User: The target is (d)CMP kinase from the Parcubacteria group.

Target sequence: MNKRIAIIGISGSGKSTLSRKIAEKTRLPLFHMDTLYWKANWQAVPESEYLKAHELLVGRSEWIIEGYIDGKMANRLKNTDLVIYLDYSGFRCVWQLILRRLKYDKKNRPELPKEALERLKPSFFWMVLKGGERMGIEEAISNGNPTNLKRFYSYKQLKQFLAKEF

Starting minibinder: MDEEEEFEDEFYDEFQEIMEEFQEAVKNGGSKEKQEQIVSKFYKLLEKVTGKEKVSEEVIEELVSIFRAFMKFMQ

Computed backbone of the complex, before any changes:
Amino acid sequence: MNKRIAIIGISGSGKSTLSRKIAEKTRLPLFHMDTLYWKANWQAVPESEYLKAHELLVGRSEWIIEGYIDGKMANRLKNTDLVIYLDYSGFRCVWQLILRRLKYDKKNRPELPKEALERLKPSFFWMVLKGGERMGIEEAISNGNPTNLKRFYSYKQLKQFLAKEF
Amino acid sequence: MDEEEEFEDEFYDEFQEIMEEFQEAVKNGGSKEKQEQIVSKFYKLLEKVTGKEKVSEEVIEELVSIFRAFMKFMQ
């Protein structure tokens, strides 16, 4: 049985949505890396504190961890039962962010946080497209050498896997 | 479900072409006229995706504004 599941991918890949679906089906505790990175006042925690919190989280017996990863966090991938990598292109991830925004309407969906809108700044598109996030993910995979890594290049591939596995 | 995924894939190819044209314009220092043509293509693509519903117009203009600013930022 999968007890430790890592969900990784660049911004716009759909990690958070997928992680909630898997958590609902598996009843595993779900952790978002963003909640470790930001204090309540929107200040980033020091890197050493962030890495320590991550190490403690990875040491738990059961988890779904979705979100940011780089080579300094490869321990997340060393002892996972399943790594799900949403390995979509930068153009596709930007497109998915655009589609998400098109579906969002504050009058119809007031529950959606304003943060989703604010993340569609011009600099954010640059960050997604220049490949820094992807390089960090690949370094983590190389350093962690996960035994059960599933890469998905399209939503169709992902859905077929989810129907079989979950 | 399957229709929604195929619909999204159908329009992605057009989006990818717009982004490739954008990258070429940035690389070659495209004219302001060329940049506005690319923005116009993006606007028309968004209208196709939404089916031109009035609820979406405000969001479309927001996304076009962000896209235009991104083009300017990249120069």

All structures and outcomes here come from computer prediction, not from experiment. What does F15I do to the binder?

Reply: Predicted affinity decreases sharply. The binder's Phe15, in helix 1, rests against the target's Phe91, Val94, Trp95 and Ile98. With isoleucine no reliable pose emerges, perhaps because it cannot fill this hydrophobic patch. The starting sequence remains the working design.

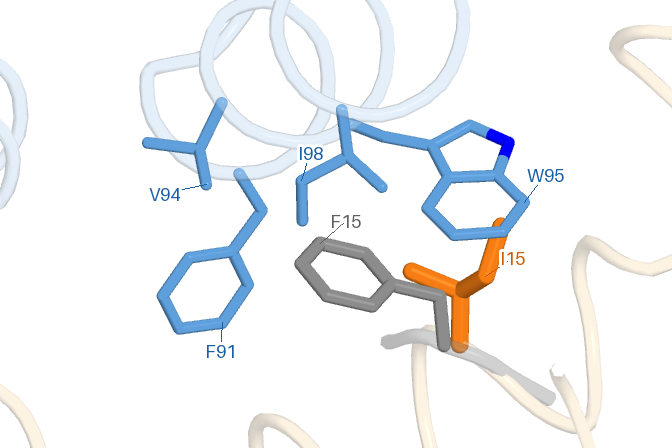
F15I overlaid on the earlier pose near Phe91, Val94, Trp95 and Ile98, with the old side chain gray, the new one orange and target residues blue. In every panel, a dashed line is a polar contact in that particular model; the discussion ignores those that don't recur across predictions.

User: What if F15I comes with L45W and V59E?

Reply: This variant is predicted to bind more weakly than the working design. The pose shifts, and Ile15 reaches only the target's Phe91 and Trp95. Trp45 in helix 2 keeps target Trp95 and adds Leu99, while Glu59 in helix 3 lets go of Arg101 and Leu102. None is kept.

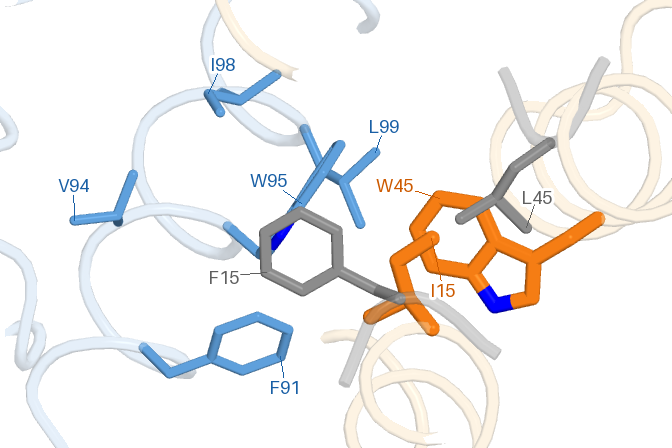
F15I and L45W with the target's Phe91, Trp95, Ile98 and Leu99.

User: And Y12G?

Reply: The modelled interaction gets weaker. Tyr12 in helix 1 hydrogen-bonds to the target's Ser89 and the Arg92 backbone, and lies against Phe91, Arg92 and Trp95. Glycine gives up nearly all of this, and new contacts elsewhere apparently cannot compensate. Tyrosine stays.

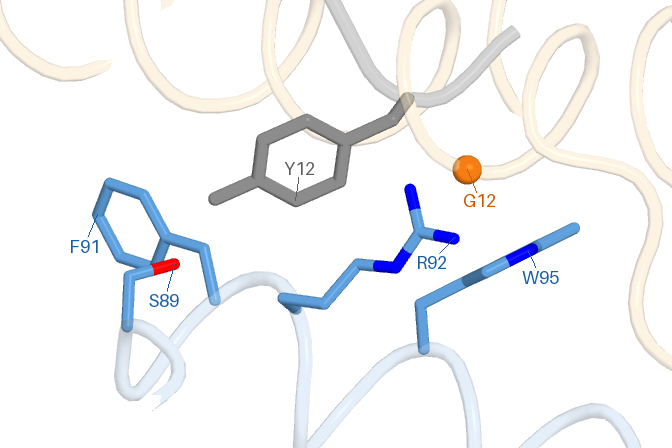
Y12G with the target's Ser89, Phe91, Arg92 and Trp95.

User: How do E8M and V49Y fare?

Reply: Predicted binding is essentially unchanged. Position 8 in helix 1 trades the target's Leu99 for Gln96. Tyr49 in helix 2 meets Leu99 and Leu102 instead of Trp95, and the binder's Thr50 loses Leu102. Contacts seem merely redistributed, and neither mutation is retained.

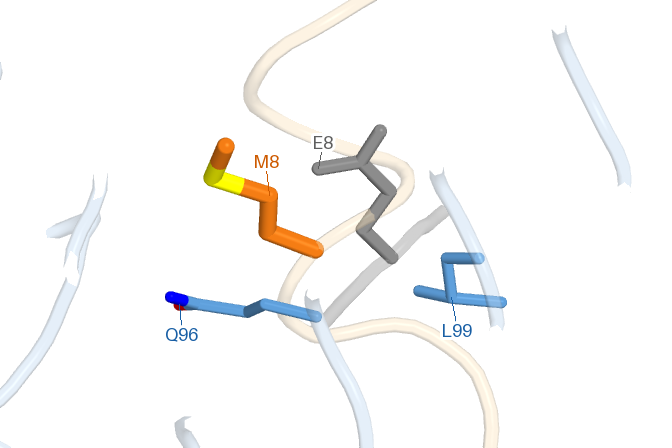
E8M near the target's Gln96 and Leu99, with the old binder overlaid on the new pose.

User: What about E5Q, Q16K and V59R?

Reply: Together they are predicted to bind more tightly, and this becomes the working design. In helix 1, position 5 still touches the target's Tyr155 and position 16 still only grazes Phe91. Arg59 keeps valine's contacts and hydrogen-bonds to the backbone of target Arg101 and Tyr104, despite Arg101's like charge. Those bonds may help, but no single mutation can be credited.

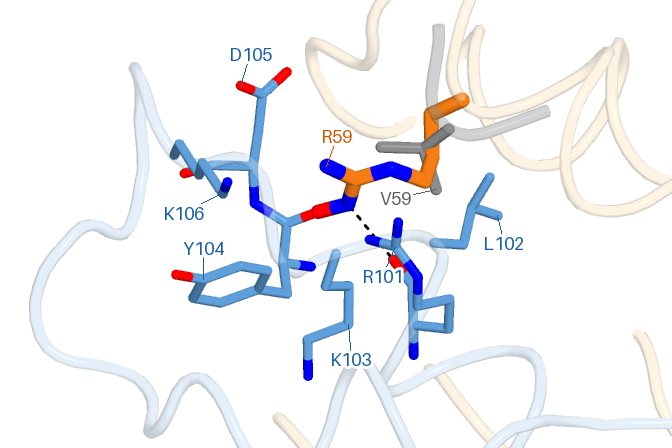
V59R with the target's Arg101, Leu102 and Tyr104.

User: What happens with F15Y and L45D?

Reply: The pair is computed to be very unfavorable, yields no dependable pose and is dropped. Both original residues touch the target's Trp95. Burying a hydroxyl or a carboxylate on that nonpolar surface is probably costly, though their effects cannot be separated.

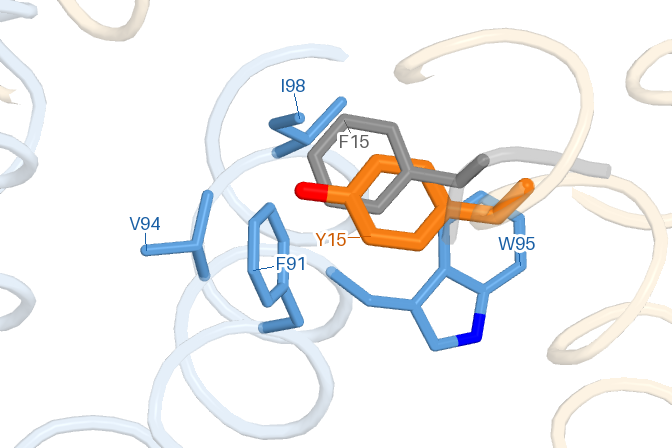
F15Y with the target's Phe91, Val94, Trp95 and Ile98.

User: And K16Q with F42W?

Reply: Predicted binding is greatly reduced, so both are discarded. Position 16 remains marginal. Trp42 in helix 2 keeps the target's Ile98 and adds Trp95, but the binder's Phe15, Leu46 and Phe70 lose Val94, Trp95 and Pro122, respectively. The larger ring may disturb the surrounding fit.

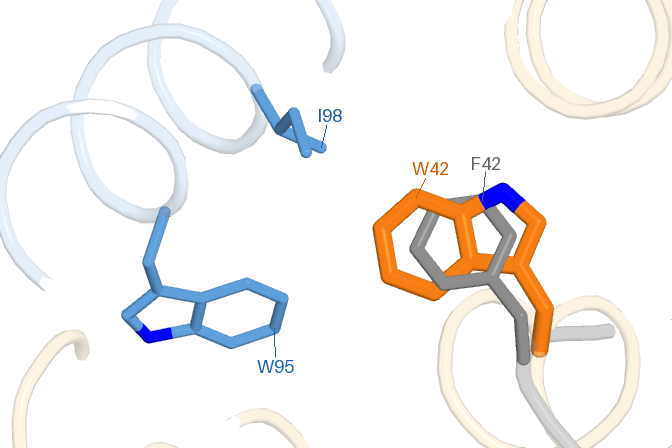
F42W with the target's Trp95 and Ile98.

User: What does E4L do?

Reply: Predicted affinity stays about level. Glu4, early in helix 1, only brushes the target's Lys103, whereas leucine lies against Leu99, Arg100 and Lys103. The added contact brings no evident gain, and it is not adopted.

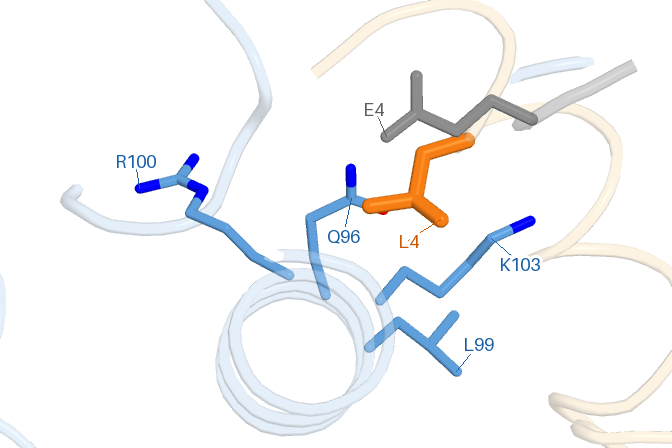
E4L with the target's Leu99, Arg100 and Lys103.

User: How about E20V and V55I?

Reply: The modelled interaction hardly changes. Position 20 in helix 1 skims the target's Phe91 either way, and loop position 55 keeps touching Leu102. The working design stands.

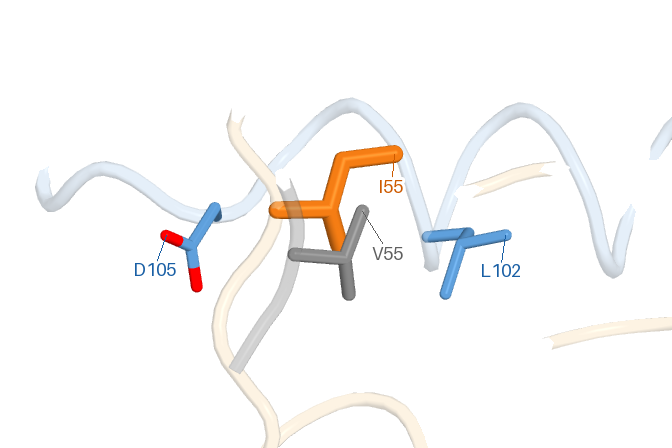
V55I with the target's Leu102 and Asp105.

User: What comes of E8K, V49P and F70M?

Reply: Predicted affinity decreases, and all are set aside. Lys8 keeps glutamate's contacts, but Pro49 loses the target's Trp95, Leu99 and Leu102 and may distort helix 2. Met70 in helix 3 holds target Phe125 and Leu129 and gains Val94, but gives up Pro122 and Trp126. Either loss could matter.

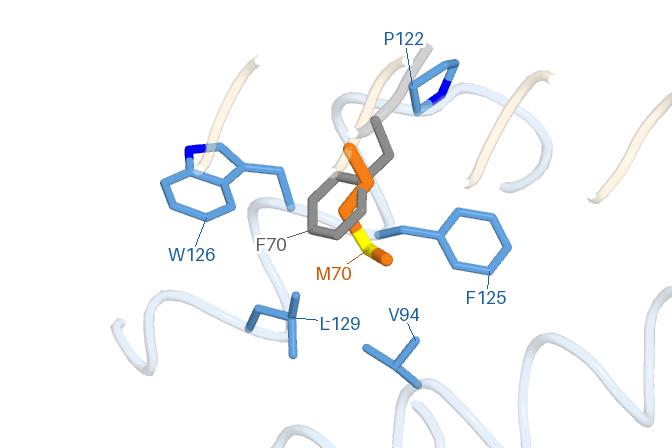
F70M with the target's Val94, Pro122, Phe125, Trp126 and Leu129.

User: And E8G, F11L and Y12H?

Reply: This combination is predicted to bind far more weakly and is not kept. Leu11 sits closer against the target's Trp95 than phenylalanine does, but Gly8 loses Leu99. His12 preserves tyrosine's packing without the Ser89 hydrogen bond. That missing bond, and glycine's tendency to loosen a helix, are plausible causes.

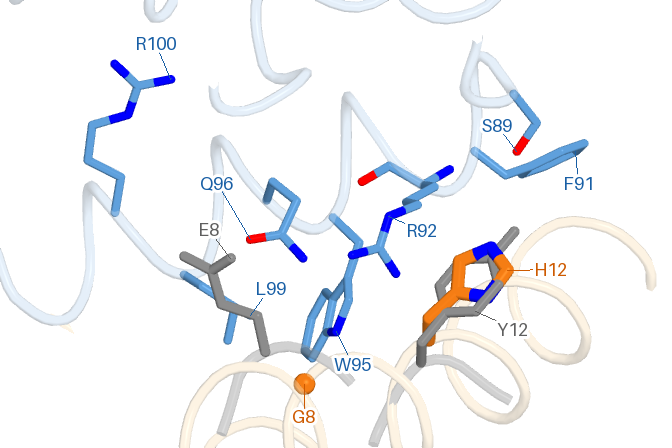
Y12H and E8G with the target's Ser89, Phe91, Arg92, Trp95 and Leu99.

User: What about E8V?

Reply: Predicted binding is improved, and Val8 joins the working design. It keeps the Leu99 contact and the backbone hydrogen bond to target Trp95, while adding packing against Arg92 and Gln96. The binder's Gln5 also gains a hydrogen bond to Arg92. A compact nonpolar side chain seems to fit well here.

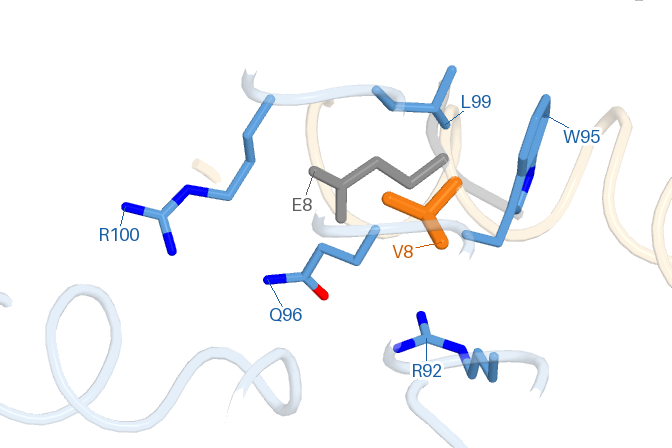
E8V with the target's Arg92, Trp95, Gln96 and Leu99.

User: How does F7L fare?

Reply: It is computed to be roughly neutral and is left out. Phe7 in helix 1 leans on the target's Leu99 and Lys103, while leucine just grazes Leu99. The ring appears dispensable.

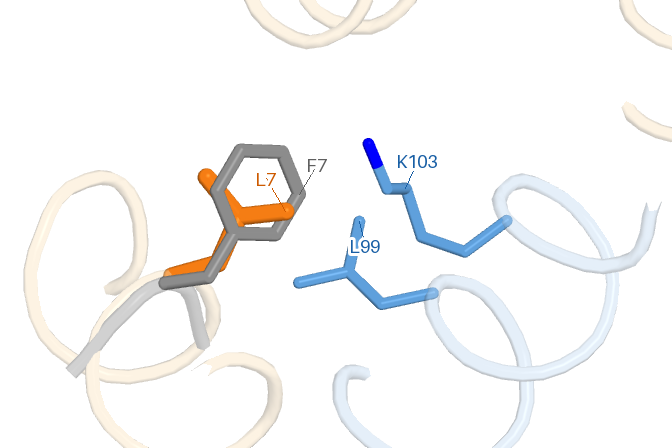
F7L with the target's Leu99 and Lys103.

User: And M74R?

Reply: Predicted binding is about the same, so methionine stays. Arginine, at the end of helix 3, gives up the contact with the target's Trp126, while the binder's Ile66 and Ala69 pick up Pro122, possibly offsetting that.

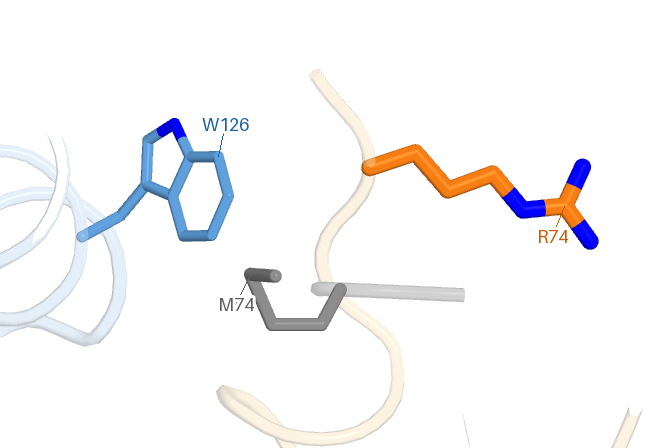
M74R with the target's Trp126.

User: What does R59E do?

Reply: Predicted affinity holds steady. Glutamate forms a salt bridge with the target's Arg101, but surrenders arginine's backbone hydrogen bond and its packing on Arg101 and Leu102. The exchange looks even, and Arg59 remains.

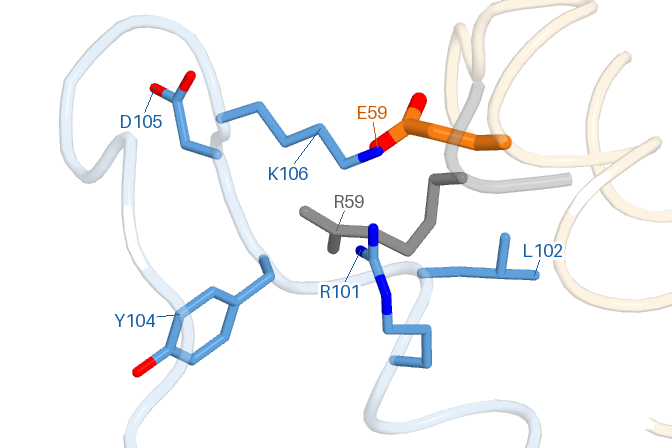
R59E with the target's Arg101 and Leu102.

User: What about E4I together with F7L?

Reply: The modelled interaction gets stronger, and both enter the working design. Position 4 swaps a salt bridge with the target's Arg109 for hydrophobic contact with Leu99 and Leu102. Leu7 only skims Trp95 and Leu99, and the binder's Asp9 gains a hydrogen bond to the Tyr155 backbone. Since F7L alone is neutral, Ile4 probably matters, by itself or with Leu7. Leucine at position 4, neutral in an earlier design, does not reach Leu102, which may explain the difference.

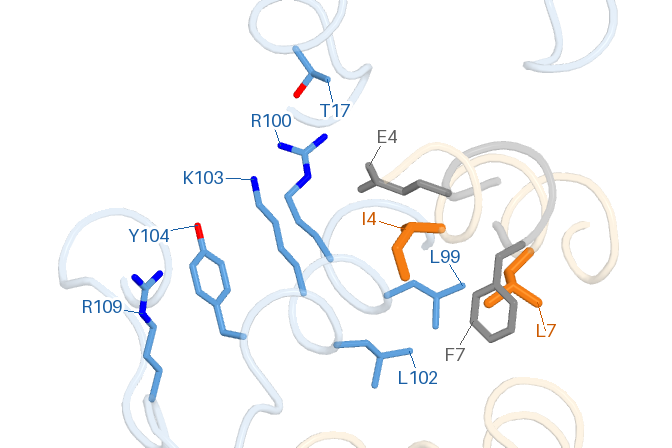
E4I and F7L with the target's Leu99, Leu102, Lys103 and Arg109.

User: And D2E with R59A?

Reply: Predicted binding is practically unchanged, and neither is taken up. Glu2 in helix 1 preserves aspartate's salt bridge with the target's Lys21 and hydrogen bond to Tyr155. Ala59 loses the Asp105 salt bridge but also the nearby like charge of Arg101, so these effects may cancel.

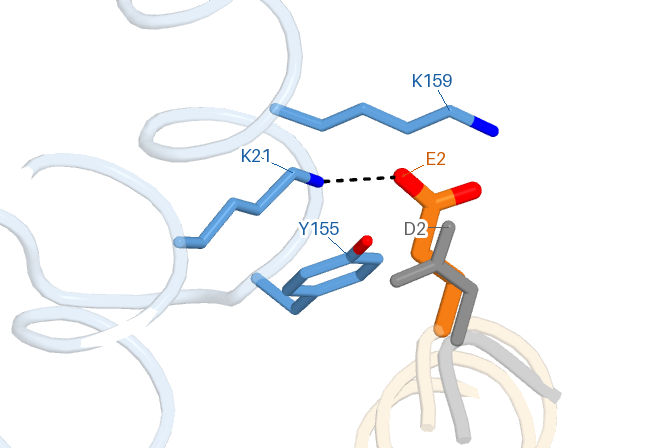
D2E with the target's Lys21, Tyr155 and Lys159.

User: Which design is best overall, and what does this target want?

Reply: The best carries E4I, E5Q, F7L, E8V, Q16K and V59R, and is predicted to bind much more tightly than the start.

Final sequence: MDEIQELVDEFYDEFKEIMEEFQEAVKNGGSKEKQEQIVSKFYKLLEKVTGKEKVSEERIEELVSIFRAFMKFMQ

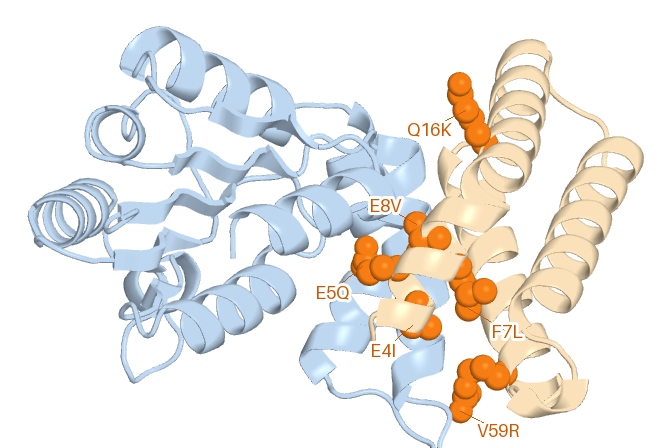
The final complex, with the target pale blue, the binder pale orange and side chains differing from the start as orange spheres.

The predictions favor close hydrophobic packing along the target's Phe91, Trp95, Ile98, Leu99 and Leu102. On the binder, that means phenylalanine at 15, tyrosine at 12 with its bond to Ser89, and branched nonpolar residues such as Val8 and probably Ile4. Phe42, Leu45, Val49 and Phe70 also look worth keeping, though they change only in combinations.

Around this core, the binder's Asp2, Glu6, Asp9 and Glu62 pair with the target's Lys21, Lys159, Arg92 and Arg101, but their individual importance is not established. Binder positions 7, 59 and 74 appear tolerant.

The predictions argue against shrinking the aromatic residues at 12 and 15 and, less certainly, against polar groups at 15 or 45, extra bulk at 42, glycine at 8 and proline at 49.